# Side-chain replacements in a nanobody directed at Seleniivibrio acylphosphatase

The surface of Seleniivibrio acylphosphatase covered by the nanobody comprised one face of a helix and the β-strands beside it, where hydrophobic side chains lay among charged ones. None of the binders described here was made or assayed, and all structures and binding effects were computed.

Target sequence: MRLRARVSGRVQGVGYRASVHRRISRLNVVGYVRNMPDGSVELDVQGEKAEVEKALKEAWEGSPFSAVESVDTEELTEPSGYGSFVIER

Starting nanobody: EVQLVESGGGLVQPGGSLRLSCAASGFTIVFYEMSWVRQAPGKGLEWIGRIILFGVTDYNPSLKSLVTISRDNSKNTLYLQMNSLRAEDTATYYCARSKLSNRPPIDAMDIWGQGTTVTVSS

Co-folded model of the target and the binder:
Amino acid sequence: MRLRARVSGRVQGVGYRASVHRRISRLNVVGYVRNMPDGSVELDVQGEKAEVEKALKEAWEGSPFSAVESVDTEELTEPSGYGSFVIER
Amino acid sequence: EVQLVESGGGLVQPGGSLRLSCAASGFTIVFYEMSWVRQAPGKGLEWIGRIILFGVTDYNPSLKSLVTISRDNSKNTLYLQMNSLRAEDTATYYCARSKLSNRPPIDAMDIWGQGTTVTVSS
């Protein structure tokens, strides 16, 4: 399955992408994490349902200096072209 | 269609127990915050509790000893177990969906069921 998440809060400039990338890369998922122009972070995660749920938990918990206020999710049906989980620009 | 349908309401005697169900369709409940909310006759909405990732639950402190929220991910179904019911627990019970949030979901619930009515009476 494929899940796109928009993470709001104090999530840019606080090590969020690096922390989330490190933790999610241990899971059997593919996709990306990137900063958005409005100050939020977007994730796109594809894998088995249980692994995607674990990835969402990491996005929710964030990094030591971040403060996640909300996560808005959307299930996507089309497969992504990713072969690993990367930081996107 | 995104839909929530509550069931399992009815008449129960004081001290009794009841389990309510909330069947979800059109979305996967594990990726959302799922809540139970009730409304007693002539009263406002009262948040009961929620379930989120990995089955983590959070309850209204005044109701915590009376209720248990669970889910069955294979059936895409949310449950509310209520015990030691009293007349003041008479209400319409709703399930609701919201995005994951650190704040109580006052205005964040975007999908609601029609409700199921529980009456506690001898």

Residues were numbered sequentially along each chain, without an antibody numbering scheme. At the outset, the binder's CDR1 lay against target M1, L3, E75 and the helix, CDR2 rested on the helix around target K57, and CDR3 followed the target strand from E69 to D72. Each round was compared with the baseline, the best design up to that point.

1. N102R replaced a CDR3 asparagine that hydrogen-bonded to the backbone of target V68 and paired its main chain with that of target E69. The replacement was predicted to tighten the binder's hold and entered the baseline. Arginine kept both bonds, packed against target W60 and E69, and bonded to the W60 backbone, while binder L53 also gained contact with W60. The added packing may have helped, although no single contact could be credited.

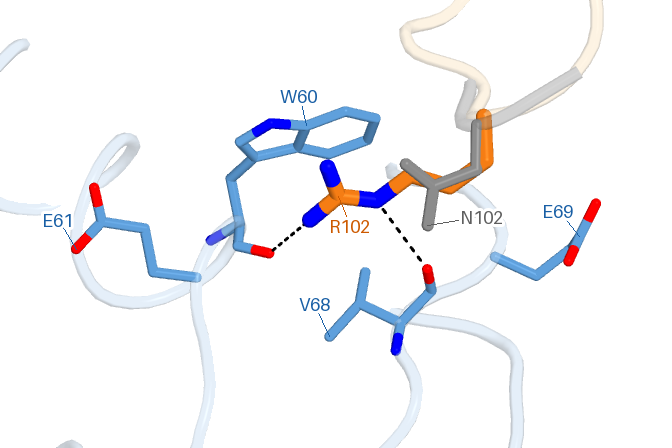
N102R is shown with target W60, E61, V68 and E69, the old side chain in gray, the new in orange and the target residues in blue. Here and below, any dashes link polar atoms that lie close in one sampled model; a bond that most other predictions lack is treated as absent in the text.

2. L100R altered the CDR3 leucine that lay against target L56, W60 and V71 and shared a main-chain hydrogen bond with V71. Predicted affinity fell far below the baseline, and leucine was retained. The variant could not be placed reliably on the target, probably because a charged group is costly to bury among nonpolar side chains.

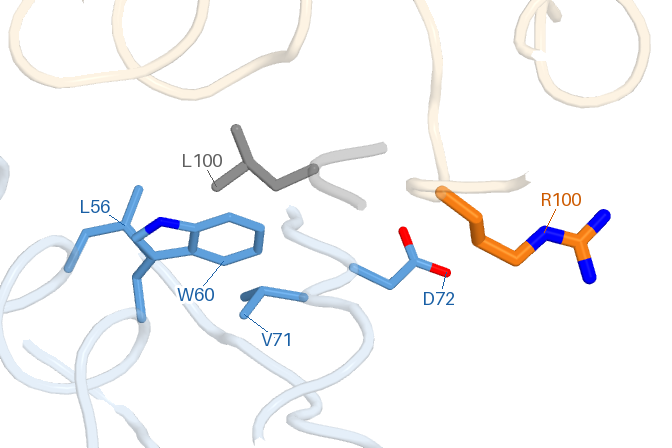
L100R is laid onto the earlier design's pose, beside target L56, W60, V71 and D72.

3. F54G removed a CDR2 ring that rested on target E53, K54 and K57. The modelled interface was plausibly as stable as before, and the baseline stood. Glycine only grazed K57, which suggested that the ring had gained little from covering this charged stretch of helix.

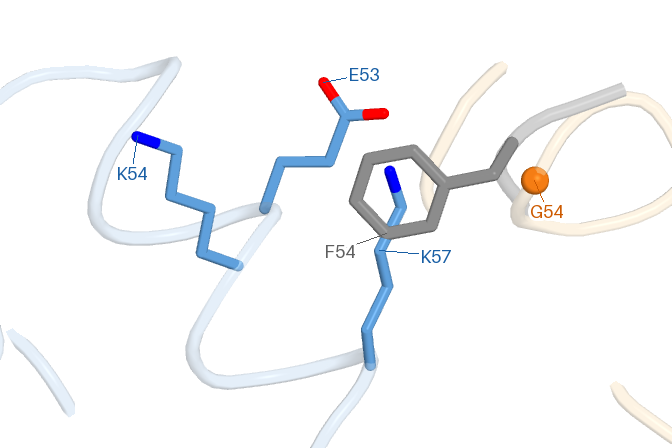
F54G is shown with target E53, K54 and K57.

4. F31N replaced the CDR1 phenylalanine that sat among target M1, L3, V52, E53, L56 and E75 and made a backbone hydrogen bond to target T73. It left the predicted hold far looser and was not kept. No dependable binding pose emerged. A small polar amide presumably could not fill the largely hydrophobic space between helix and strands.

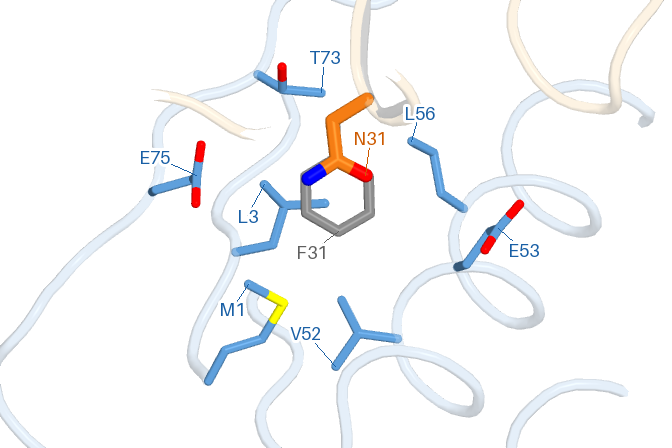
F31N is laid onto the earlier design's pose, among target M1, L3, V52, E53, L56, T73 and E75.

5. F54D+G55D+D110R changed the binder ring lying on target E53, K54 and K57, together with a CDR2 glycine and a CDR3 aspartate that had no persistent target contact. Computed affinity rose, and all three replacements were carried forward. Binder D54 packed against target K57 and formed a salt bridge with it, whereas D55 and R110 found no steady partner on the target. Charge pairing was a reasonable explanation, but the three contributions were not separated.

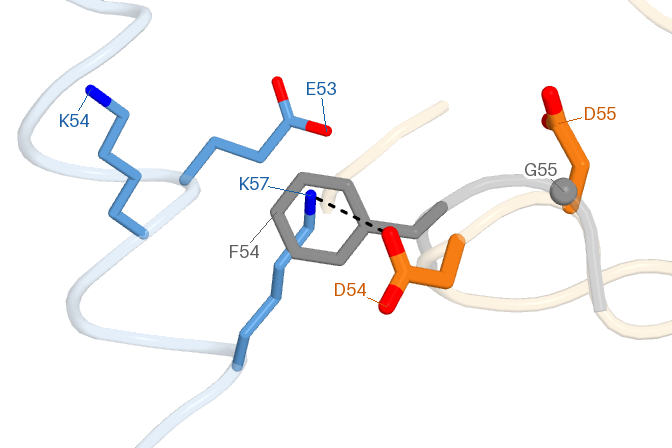
F54D and G55D are shown with target E53, K54 and K57.

6. F27K put lysine in place of a CDR1 phenylalanine that only brushed target E75. The modelled interface was plausibly less stable, so phenylalanine stayed. Lysine touched E75 just as lightly, leaving the result unexplained by contacts. The ring may instead have supported the shape of CDR1.

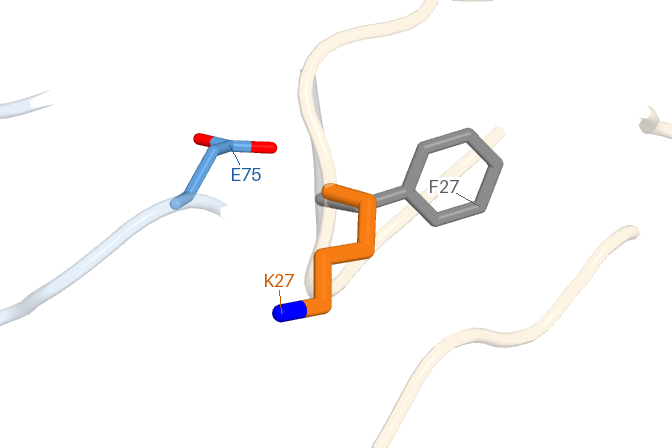
F27K is shown beside target E75.

7. F27E+D54E+L100W altered binder residues in all three loops, which respectively grazed target E75, formed the salt bridge to target K57, and lay against target L56, W60 and V71. The hold was predicted to be much looser, and the set was discarded. Without a credible pose, no new contacts could be assigned. The bulk of tryptophan or a new negative charge near E75 might have been responsible, among other causes.

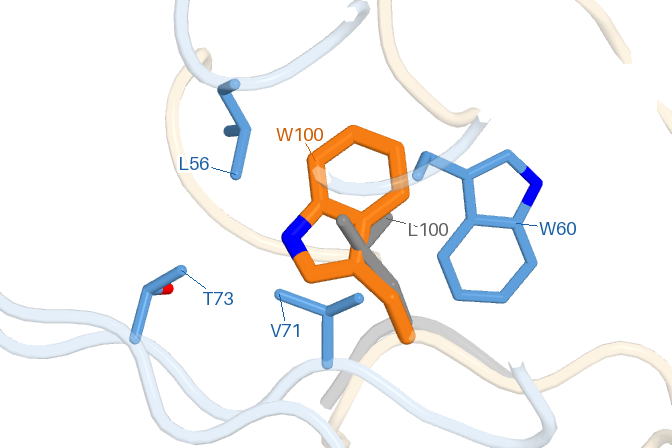
L100W, one of the three replacements, is shown with target L56, W60, V71 and T73.

8. I52L exchanged a CDR2 isoleucine in contact with target W60 for its isomer. Expected affinity stayed about level, and the baseline was unchanged. Leucine also rested on W60, so this contact appeared to accept either branching of an aliphatic side chain.

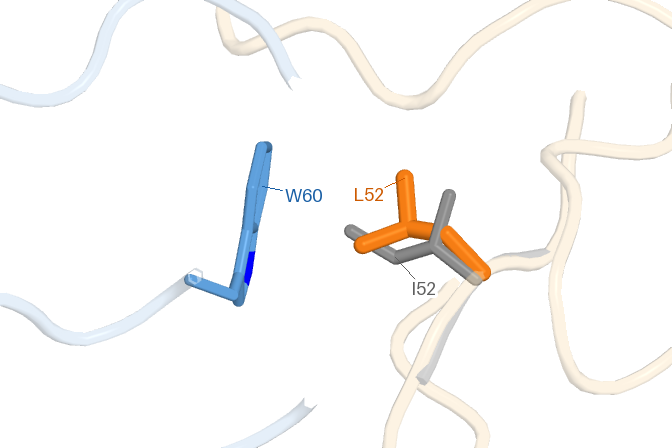
I52L is shown beside target W60.

9. L100W, now made alone, enlarged the binder residue lodged against target L56, W60 and V71. The interface was computed to be far less stable, and leucine remained. Tryptophan reached the same three residues and kept the main-chain bond to V71, but binder L53 lost its contact with W60 and binder R102 lost its bond to the W60 backbone. The large indole probably crowded its neighbours, and it could have been enough to account for round 7.

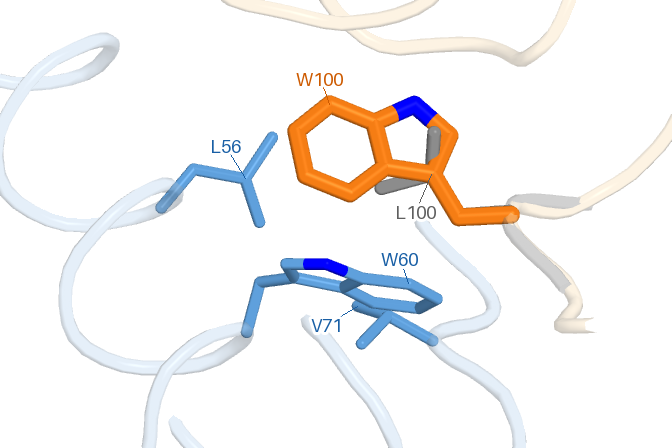
L100W is shown with target L56, W60 and V71.

10. R102V shortened the binder arginine that packed against target W60 and E69 and bonded to the backbones of W60, V68 and E69. It left the predicted hold much as it was, and arginine was kept. Valine retained only the packing and main-chain bond with E69. The arginine's other contacts therefore seemed dispensable, and packing on E69, which asparagine had lacked, became a likelier source of the gain in round 1.

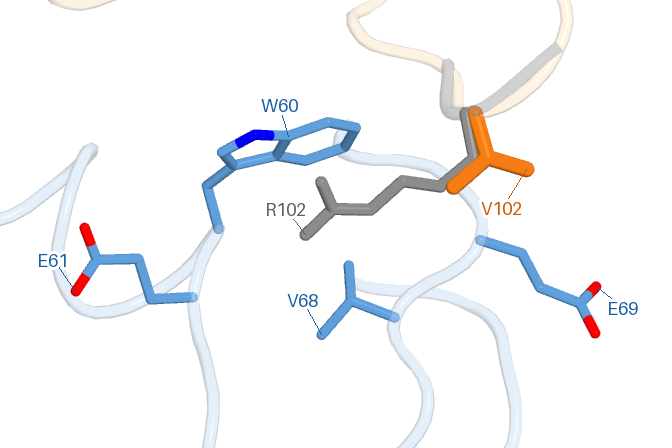
R102V is shown with target W60, E61, V68 and E69.

11. F31V+D54Y+R102F replaced the binder's ring between helix and strands, its salt-bridge partner for target K57, and its arginine spanning target W60, V68 and E69. Predicted affinity fell steeply, and none of the three was adopted. V31 still met target M1, L3 and L56 but no longer V52, E53 or E75. Y54 lay on K57 without a charge pair, and F102 kept only the main-chain bond to E69. Binder T28 gained contact with target M1, while binder L53 parted from W60. An underfilled site at position 31 would agree with round 4, although the other losses may have contributed.

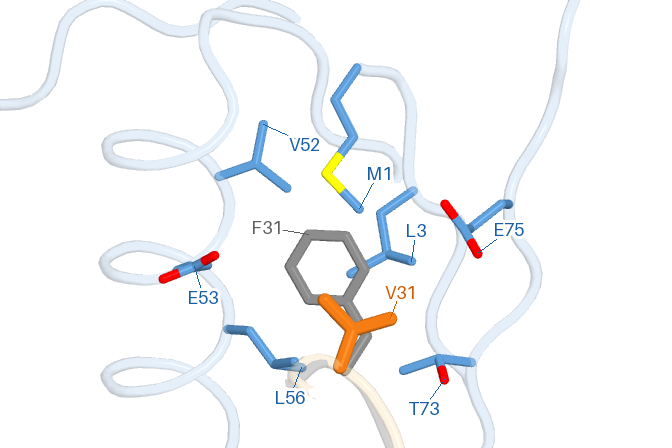
F31V is shown among target M1, L3, V52, E53, L56, T73 and E75.

12. Y32N replaced a CDR1 tyrosine that leaned on target T73 and hydrogen-bonded to target E75. The modelled interface was plausibly about as stable as that of the baseline, which was retained. Asparagine lost the bond and scarcely reached T73, implying that these tyrosine contacts added little.

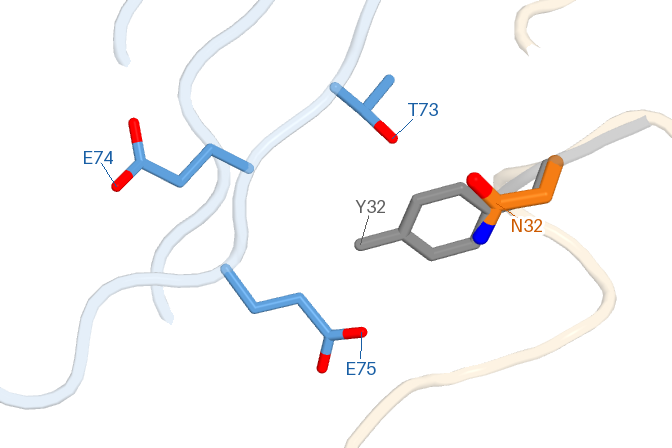
Y32N is shown with target T73, E74 and E75.

13. F27I+Y32F+S101G changed that same tyrosine, the binder phenylalanine near target E75, and a CDR3 serine in light contact with target W60, E69 and S70. The computed hold became far looser, and the baseline stood. All three new residues made only glancing contacts, and binder R102 lost its packing on W60 and its bonds to the backbones of target W60 and V68. Since similar losses had been tolerated in rounds 10 and 12, the cause may have lain in loop shape, through a more flexible CDR3 or removal of the ring at position 27.

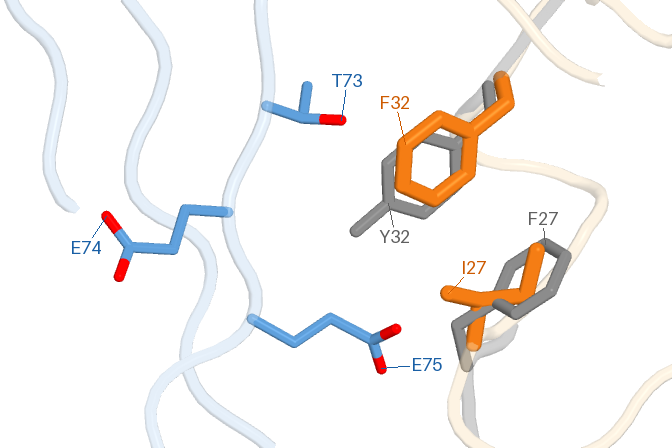
Y32F and F27I are shown with target T73, E74 and E75.

14. P105N replaced a CDR3 proline that made no lasting contact with the target. Predicted affinity rose, and the variant became the baseline. Asparagine likewise stayed off the target, and binder L53 lost its contact with target K57, so the contacts did not explain the gain. Relief of proline's backbone constraint may have let the loop settle more favourably.

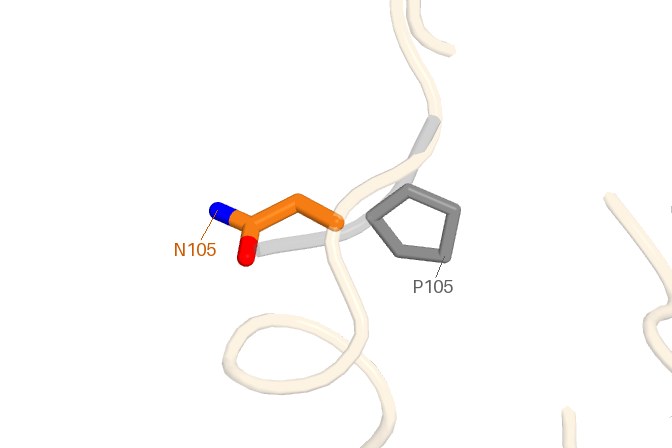
P105N is shown with no target residue near enough to be drawn.

15. S101E introduced a charge at the binder serine that skimmed target W60, E69 and S70. The interface was expected to be about as stable as before, and serine was kept. Glutamate made the same marginal contacts, consistent with a side chain facing mostly toward solvent.

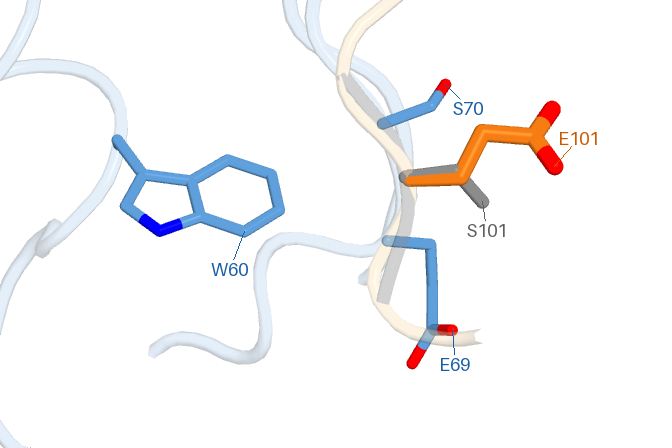
S101E is shown with target W60, E69 and S70.

16. L100F+S101A+R102S altered three consecutive CDR3 residues: the leucine against target L56, W60 and V71, the lightly engaged serine, and the arginine reaching target W60, V68 and E69. Together they left the predicted hold roughly unchanged and were not carried forward. F100 and A101 reproduced their predecessors' contacts, S102 kept only the packing and main-chain bond with E69, and binder Y32 gained a hydrogen bond to target E75. In this combination at least, a phenyl ring seemed to fit where the larger indole had not.

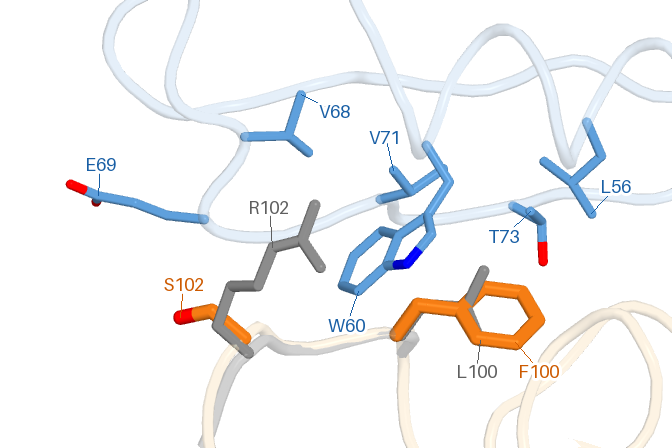
L100F and R102S are shown with target L56, W60, V68, E69, V71 and T73.

The best design of the series was the baseline set in round 14, which carried F54D+G55D+N102R+P105N+D110R and was predicted to bind far better than the starting nanobody.

Final nanobody: EVQLVESGGGLVQPGGSLRLSCAASGFTIVFYEMSWVRQAPGKGLEWIGRIILDDVTDYNPSLKSLVTISRDNSKNTLYLQMNSLRAEDTATYYCARSKLSRRPNIDAMRIWGQGTTVTVSS

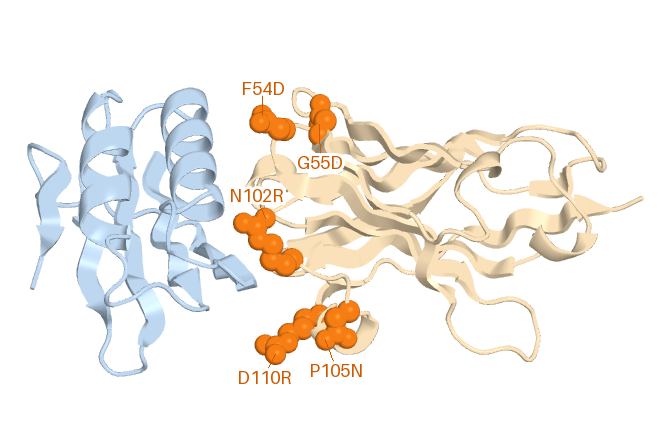
The final complex is shown with the target in pale blue, the binder in pale orange and the side chains that differ from the start as orange spheres.

Taken together, the predictions favoured a binder with two hydrophobic anchors: phenylalanine at position 31, between the target's helix and strands, and leucine or perhaps phenylalanine at position 100, against target L56, W60 and V71. Main-chain bonds from binder positions 100 and 102 joined CDR3 to target V71 and E69, with arginine and valine serving about equally at 102. Around this core, aliphatic residues at binder positions 52 and 53 covered target W60, and binder T28 bonded to target E75. Aspartate at 54, opposite target K57, was favoured as part of a group of three replacements. The models also preferred phenylalanine at binder position 27 and asparagine over proline at 105, despite little or no target contact, and tolerated asparagine at 32 and glutamate at 101. They argued against a small polar residue at 31, arginine or tryptophan at 100, and lysine at 27, and less certainly against valine at 31 and glycine at 101.